# Reading a nanobody interface with a RelE/StbE toxin

The starting design is a 114-residue nanobody that sits against a helical face of its target, a RelE/StbE family addiction module toxin from Pseudomonadota.

Target sequence: MKLVWSRFALSDRDSIFSYIEAENPRAAVHVDEQIANAARRLLDFPDSGRPGRVAGTRELVIPRTSYVAAYLVDGDTVRILRVLHGAQMWPDEVTNDD

Starting nanobody: QVQLVETGGGLVQPGGSLRLSCTASGFTSRYLLMTWYRQAPGKQRELVAVILSDGDTTNYTDSVRGRFTISRDNTKNMVYLQMNSLKPEDTAVYYCNVNNSGSWGQGTQVTVSS

Computed backbone of the complex, before any changes:
Amino acid sequence: MKLVWSRFALSDRDSIFSYIEAENPRAAVHVDEQIANAARRLLDFPDSGRPGRVAGTRELVIPRTSYVAAYLVDGDTVRILRVLHGAQMWPDEVTNDD
Amino acid sequence: QVQLVETGGGLVQPGGSLRLSCTASGFTSRYLLMTWYRQAPGKQRELVAVILSDGDTTNYTDSVRGRFTISRDNTKNMVYLQMNSLKPEDTAVYYCNVNNSGSWGQGTQVTVSS
């Protein structure tokens, strides 16, 4: 299995990092590491997320954070589509762009 | 405030190559994400390539995939864009950015014409 990050998911990680870094640089690094580690575990357990709000997607709660990764499985590829705060407005669609 | 300086643009024939460089200064900590954007006349600025601080996690817009390579030097806060097999549609001003800084440099003009 391969792990691929959409450019939107990478932009989400950057925004999360910058938001947390303003208050606590060490926490920003830790949260980003948790996001990356949770996504890597999908390579072993691709169905461990719940069915997503957008049809055809799945959602993985990032442990010990308030963030959720939206992803899909396409053949042997896990594609992370977005990383959003659980309380944020979820987009009406999540594109498989990239 | 972050200052961004793009260099390496120029005039090149189709099929040619250019290497862009960008220096980020005014803040010494490591940046998580470095990006290249481009803007053609009359068009919106579009994302071209991204690279994470690990130097290995990258993504590209579809129109440049396989032709462009992003890289970075974390010790110098520099990001690079190697552009191969250039096409006329790659003609634009190229900009770098870091960590959604909201600051933009002057950019570097890339012109691909026969």
């Amino acid at each position: 299995m391969k792990l691929v990050w959409s450019r939107f998911a990478l932009s989400d990680r950057d925004s999360i990092f910058s938001y947390i870094e303003a208050e606590n640089p060490r926490a920003a690094v830790h949260v980003d590491e948790q996001i990356a580690n949770a996504a890597r575990r999908l390579l072993d357990f691709p169905d461990s997320g719940r069915p997503g709000r957008v049809a055809g997607t799945r959602e993985l709660v990032i442990p010990r954070t308030s963030y959720v990764a939206a992803y899909l499985v396409d053949g042997d590829t896990v594609r992370i589509l977005r990383v959003l705060h659980g309380a944020q407005m979820w987009p009406d669609e999540v594109t498989n762009d990239d | 405030q972050v200052q961004l300086v793009e260099t390496g643009g120029g005039l090149v024939q189709p099929g040619g190559s250019l290497r862009l460089s960008c220096t980020a200064s005014g803040f010494t900590s490591r940046y998580l994400l470095m990006t290249w954007y481009r803007q053609a006349p009359g068009k919106q600025r579009e994302l071209v390539a991204v690279i994470l601080s690990d130097g290995d996690t990258t993504n590209y817009t579809d129109s440049v995939r396989g032709r462009f390579t992003i890289s970075r030097d974390n010790t110098k806060n520099m990001v690079y864009l190697q552009m191969n097999s250039l096409k006329p549609e790659d003609t634009a001003v190229y900009y770098c950015n870091v960590n959604n800084s909201g600051s933009w440099g002057q950019g570097t003009q890339v012109t691909v014409s026969s």

Residues are numbered sequentially along each chain, without an antibody numbering scheme. All structures and changes in binding described here are computed, and none has been checked by experiment.

In CDR1, the nanobody's Leu32 rests against the target's Asp14, Phe17 and Asp32, while Leu33 meets Leu10 and Asp14. CDR2's Leu52 and Thr57 also touch target Leu10, and framework Leu47 lies against target Arg7. Asn59 in CDR2 hydrogen-bonds to the backbone of target Trp5 and touches Asp98. From CDR3, Asn100 hydrogen-bonds to target Asp14 and Ser15.

Every mutation is in the nanobody. Each variant is built on and compared with the baseline, the best design so far, which changes only when a variant beats it.

## 1. What does Leu33Arg do in CDR1?

It is expected to hurt. Leucine touches target Leu10 and Asp14, whereas the arginine variant cannot be placed reliably. A positive charge might seem to suit Asp14, but it probably makes a poor neighbor for nonpolar Leu10.

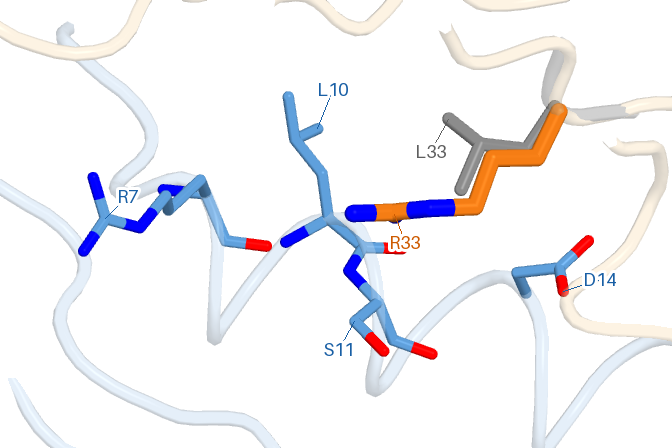
Leu33Arg is laid onto the baseline pose near target Arg7, Leu10 and Asp14, with the old side chain gray, the new one orange and target residues blue. These views use one predicted model apiece and draw its polar contacts as dashes; the description keeps to bonds found in a majority of the models.

## 2. How do Asn59Phe in CDR2 and Asn99Phe in CDR3 fare together?

The pair is inferior by the score, and its pose is uncertain. Phenylalanine's side chain cannot reproduce Asn59's hydrogen bond to the target's Trp5 backbone. Asn99 only grazes target Asp14, Ser18 and Glu21, but either mutation could be responsible.

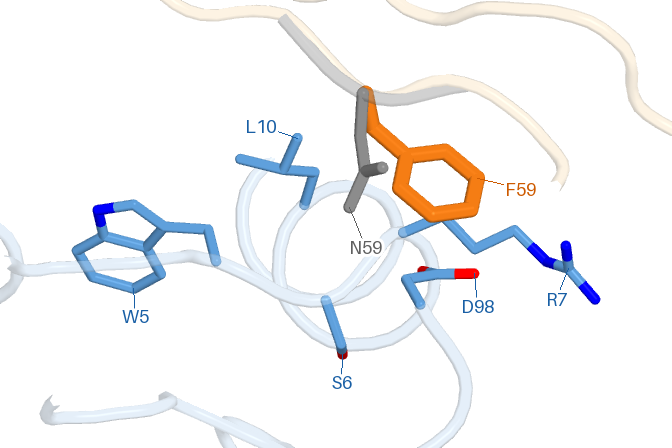
Asn59Phe is overlaid on the baseline pose beside target Trp5, Arg7 and Asp98.

## 3. What follows from Leu32Glu in CDR1?

Predicted binding suffers. Leucine lies against target Phe17, Asp14 and Asp32, so glutamate would bring a negative charge close to two others. Repulsion is plausible, though there is no dependable pose to show it.

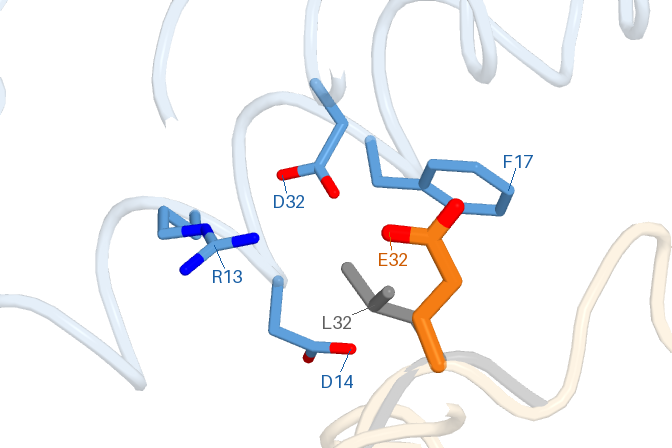
Leu32Glu is superimposed on the baseline pose near target Asp14, Phe17 and Asp32.

## 4. What about Ser29Leu with Leu33Asp, both in CDR1?

Together they are expected to hurt, and no clear pose emerges. Ser29 has no stable target contact to lose, while Leu33 touches target Leu10 and Asp14. Aspartate could suit both poorly, although the two mutations cannot be judged separately.

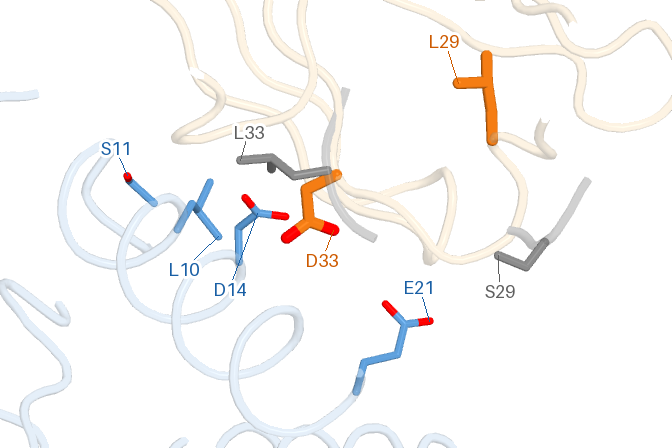
Leu33Asp and Ser29Leu are laid onto the baseline pose, with target Leu10, Asp14 and Glu21 drawn.

## 5. How does CDR2 take Leu52Tyr?

By the score, this variant is inferior. The original leucine makes a nonpolar contact with target Leu10. Tyrosine's broad, rigid ring may fit that space less well, but its placement is unresolved.

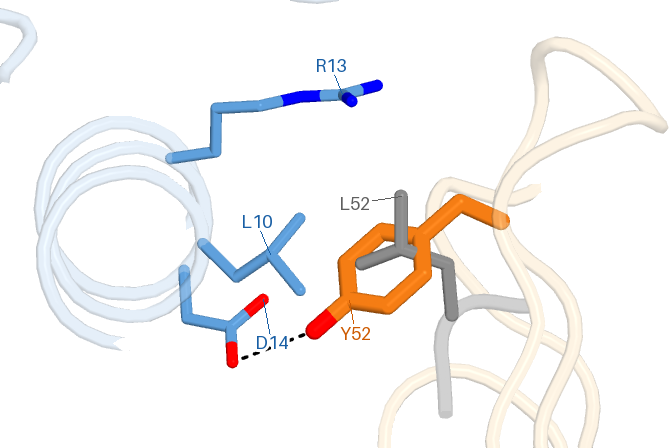
Leu52Tyr is shown with target Leu10, Arg13 and Asp14.

## 6. What happens with Leu33Met in CDR1?

The score is essentially unchanged, so the baseline keeps leucine. Methionine preserves the nonpolar character of the residue facing target Leu10 and Asp14, which may explain the tolerance. Its own contacts cannot be assigned with confidence.

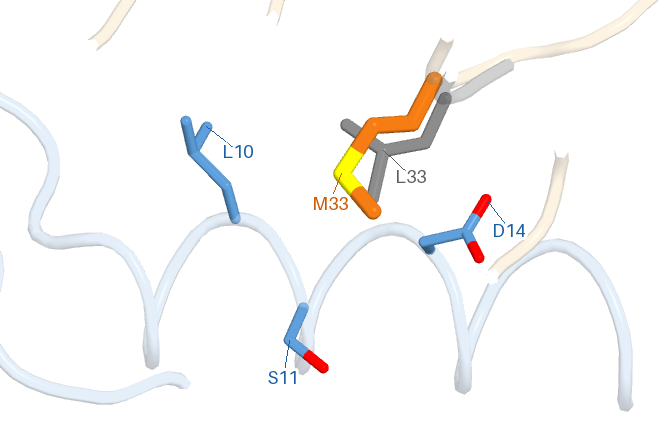
Leu33Met appears beside target Leu10, Ser11 and Asp14.

## 7. Where do Thr28Ile in CDR1 and Asn99Leu in CDR3 lead?

They lead to a variant that is inferior by the score and has no settled pose. Thr28 makes no lasting target contact, and Asn99 merely brushes target Asp14, Ser18 and Glu21. Both replacements are more hydrophobic, but such sparse contacts do not explain the loss.

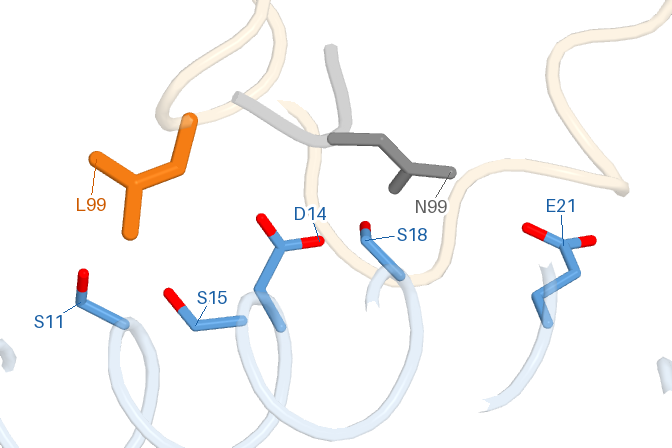
Asn99Leu is overlaid on the baseline pose near target Asp14, Ser18 and Glu21.

## 8. What comes of pairing Leu33Phe in CDR1 with Asn99Tyr in CDR3?

The combination is expected to hurt. Rings replace a leucine touching target Leu10 and Asp14 and an asparagine at the edge of the interface. Either might crowd the target helix, though the model offers no trustworthy pose.

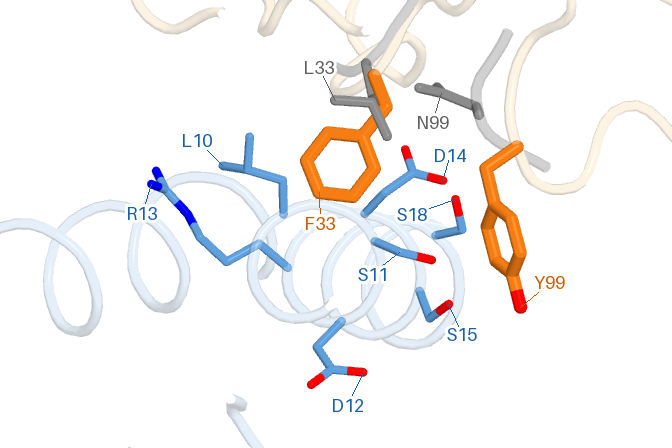
Leu33Phe and Asn99Tyr are laid onto the baseline pose by target Leu10, Asp14 and Ser18.

## 9. How does Asn99Met fare alone in CDR3?

It is inferior by the score. Asparagine's faint contacts are with target Asp14, Ser18 and Glu21, all polar or charged. An amide may suit those surroundings better than methionine, whose position remains uncertain.

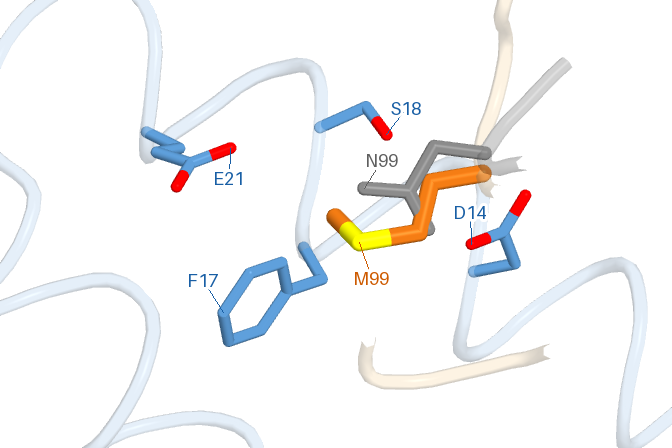
Asn99Met is shown with target Asp14, Phe17, Ser18 and Glu21.

## 10. What is the effect of Ser29Pro in CDR1?

Proline is expected to hurt. Serine has no persistent target contact and the variant has no reliable pose, so contacts give no explanation. Proline restricts the backbone and might distort the loop carrying Leu32 and Leu33.

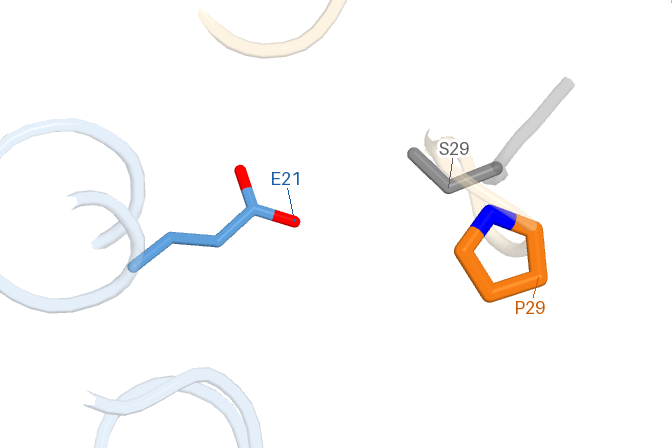
Ser29Pro is drawn with target Glu21.

## 11. And Leu33Gln in CDR1?

The score rates it inferior, and its docking is unclear. Glutamine is close to methionine in length but presents a polar amide where leucine meets target Leu10 and Asp14. Since methionine is tolerated, nonpolar character seems to matter here.

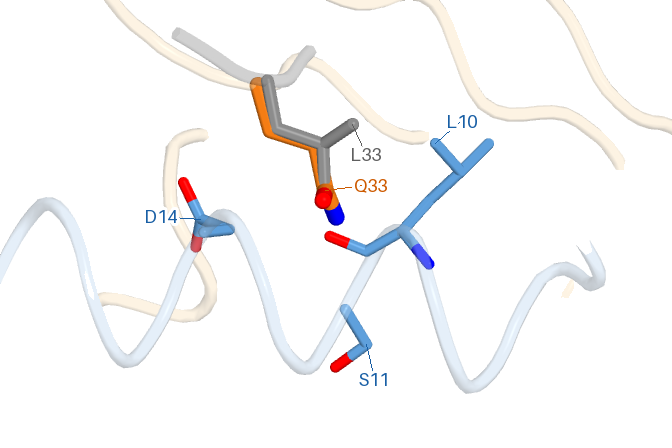
Leu33Gln is superimposed on the baseline pose near target Leu10, Ser11 and Asp14.

## 12. What do Leu32Phe in CDR1 and Asn100Arg in CDR3 do together?

They are expected to help, and both enter the baseline. Phe32 only skims target Asp14, where leucine also reached Phe17 and Asp32. Arg100 exchanges asparagine's hydrogen bonds to target Asp14 and Ser15 for one to Ser18. Meanwhile, the nanobody's unchanged Asn99 now touches and hydrogen-bonds to Asp14.

This rearrangement does not clearly account for the gain, and neither mutation can be credited alone.

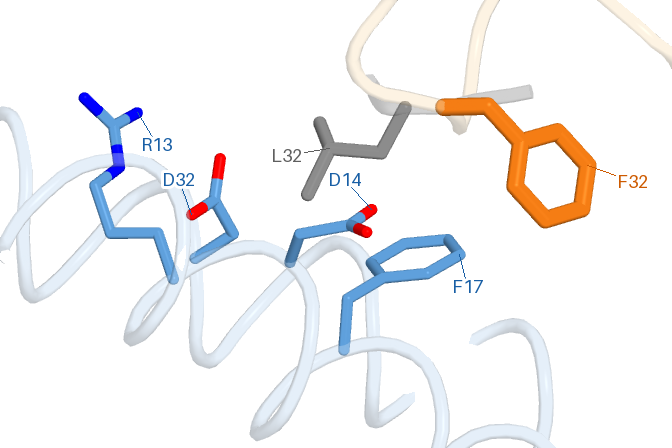
Leu32Phe is shown among target Arg13, Asp14, Phe17 and Asp32.

## 13. What does Asn59Asp change in CDR2?

This variant is inferior by the score and lacks a convincing pose. Asparagine hydrogen-bonds to the target's Trp5 backbone. Aspartate has a similar shape, but it cannot donate a side-chain hydrogen bond and adds negative charge near the target's acidic tail. Either difference could matter.

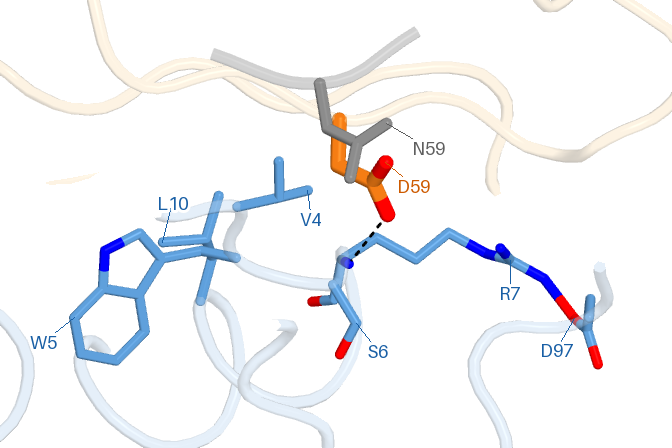
Asn59Asp appears with target Trp5, Arg7 and Asp97.

## 14. How does Leu33Met in CDR1 fare on the present baseline?

It is far superior by the score and is carried forward. In this baseline Leu33 touches only target Asp14, whereas methionine reaches Leu10 as well. The nanobody's Asn59 also gains contact with target Arg7.

A longer, flexible side chain probably bridges the two helix residues more easily. The same mutation was neutral before Phe32 and Arg100 arrived, so its value depends on context.

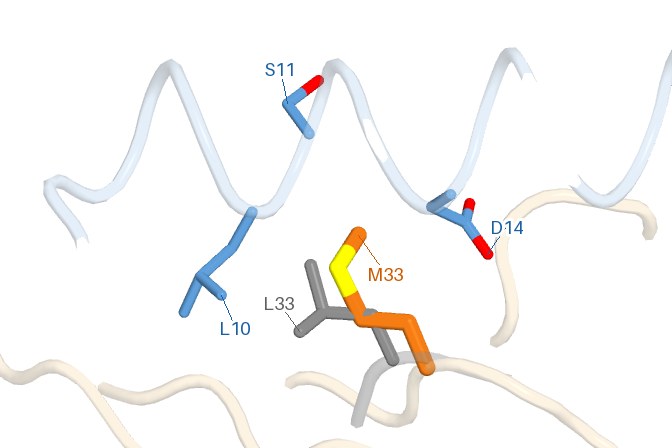
Leu33Met is drawn against target Leu10, Ser11 and Asp14.

## 15. What happens with Val50Ser in CDR2?

It is expected to hurt badly. Valine sits against target Leu10, and the serine variant finds no dependable pose. A smaller, polar side chain probably leaves that hydrophobic surface poorly covered.

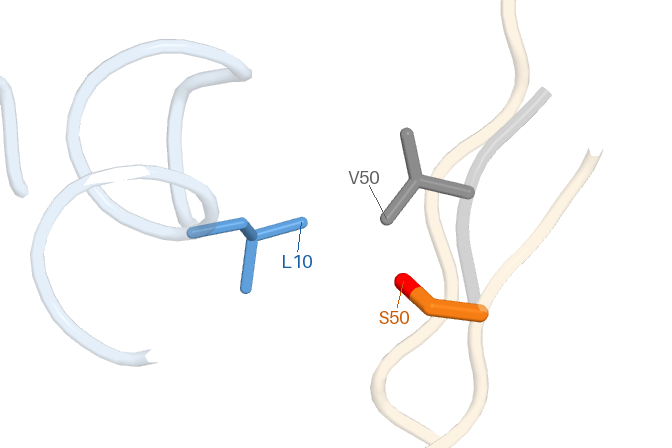
Val50Ser is shown next to target Leu10.

## 16. What happens with Val50Ile at the same position?

Isoleucine is expected to help greatly and joins the baseline. It keeps valine's contact with target Leu10 and adds one with Arg7. Its extra carbon plausibly fills space beside the nonpolar stretch of the arginine side chain. Together with the serine result, this suggests that position 50 rewards a fuller hydrophobic fit.

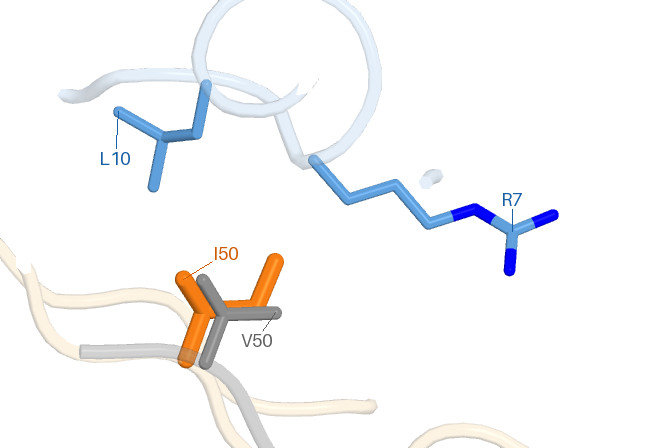
Val50Ile is shown with target Arg7 and Leu10.

## 17. How does Thr57Gly play out in CDR2?

By the score, it is far inferior. Threonine nestles against target Trp5 and Leu10, while glycine makes only glancing contact with these and Arg13. Elsewhere, the nanobody's Met33 loses target Leu10, and its Leu47 loses Arg7.

New contacts do form: nanobody Leu52 touches target Arg13, and nanobody Asp54 and Asp56 make salt bridges with target Arg13 and Arg40, respectively. Apparently these cannot make up for the lost packing.

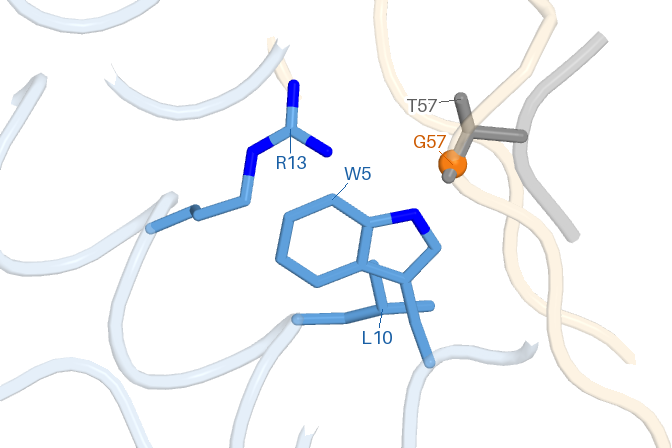
Thr57Gly appears with target Trp5, Leu10 and Arg13.

## 18. What does Asn99Ile bring to CDR3?

It is expected to hurt. Isoleucine presses against target Asp14, which asparagine only grazes in this baseline. Closer contact need not be favorable, since a hydrocarbon beside a carboxylate may displace water without supplying a hydrogen bond.

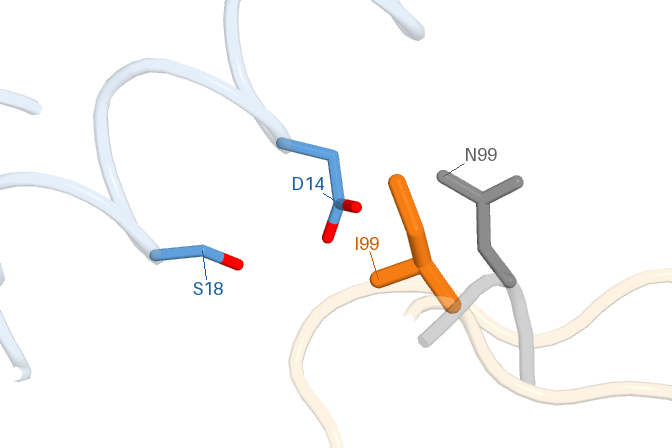
Asn99Ile is drawn beside target Asp14 and Ser18.

## 19. What results from Phe32His in CDR1 with Asn99Lys in CDR3?

The pair is far inferior by the score. In the baseline, Phe32 now lies against target Arg13, Asp14, Phe17 and Asp32. Histidine trades those contacts for a hydrogen bond to target Glu21, and Lys99 hydrogen-bonds to target Ser11 in place of asparagine's light touch on Asp14.

The nanobody's Tyr31 also gains contact with target Phe17 and Val29, and Met33 gains a backbone hydrogen bond to Asp14. Losing the phenylalanine's broad contact may outweigh all this, but neither mutation is isolated.

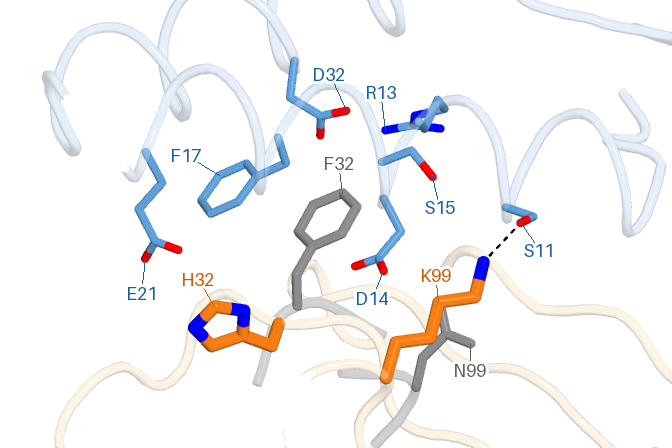
Phe32His and Asn99Lys are shown with target Ser11, Asp14, Phe17 and Glu21.

## What does this target want from a binder?

The best design is variant 16, carrying Leu32Phe, Leu33Met, Val50Ile and Asn100Arg. It is far superior to the start by the score, and its interface is modelled with confidence.

Final nanobody: QVQLVETGGGLVQPGGSLRLSCTASGFTSRYFMMTWYRQAPGKQRELVAIILSDGDTTNYTDSVRGRFTISRDNTKNMVYLQMNSLKPEDTAVYYCNVNRSGSWGQGTQVTVSS

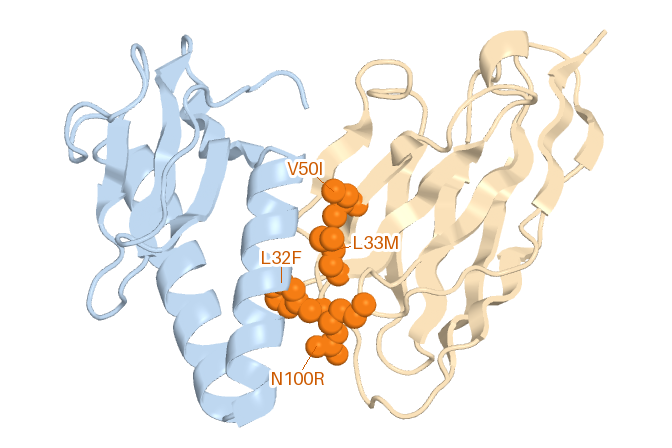
The whole final complex shows the target in pale blue, the nanobody in pale orange and the side chains that differ from the start as orange spheres.

Above all, the predictions favor close, largely nonpolar packing around target Leu10. The nanobody supplies this with flexible Met33, branched Ile50 and Leu52, and compact Thr57, which also touches target Trp5. Met33 extends to target Ser11 and Asp14, while Leu47, Ile50 and Asn59 meet target Arg7.

On one flank, Phe32 covers target Arg13, Asp14, Phe17 and Asp32. It is favored jointly with Arg100, which is not among the final model's main contacts. On the other flank, the predictions favor a neutral amide at position 59, hydrogen-bonding to the backbone of target Trp5 and Asp98. Position 99 is best left as asparagine, since every variant replacing it scores lower.

The predictions argue against acidic residues at nanobody positions 32 and 59, polar or charged ones at 33, smaller ones at 50 and 57, tyrosine at 52 and proline at 29. They also discourage trading the packing around target Leu10 for salt bridges elsewhere.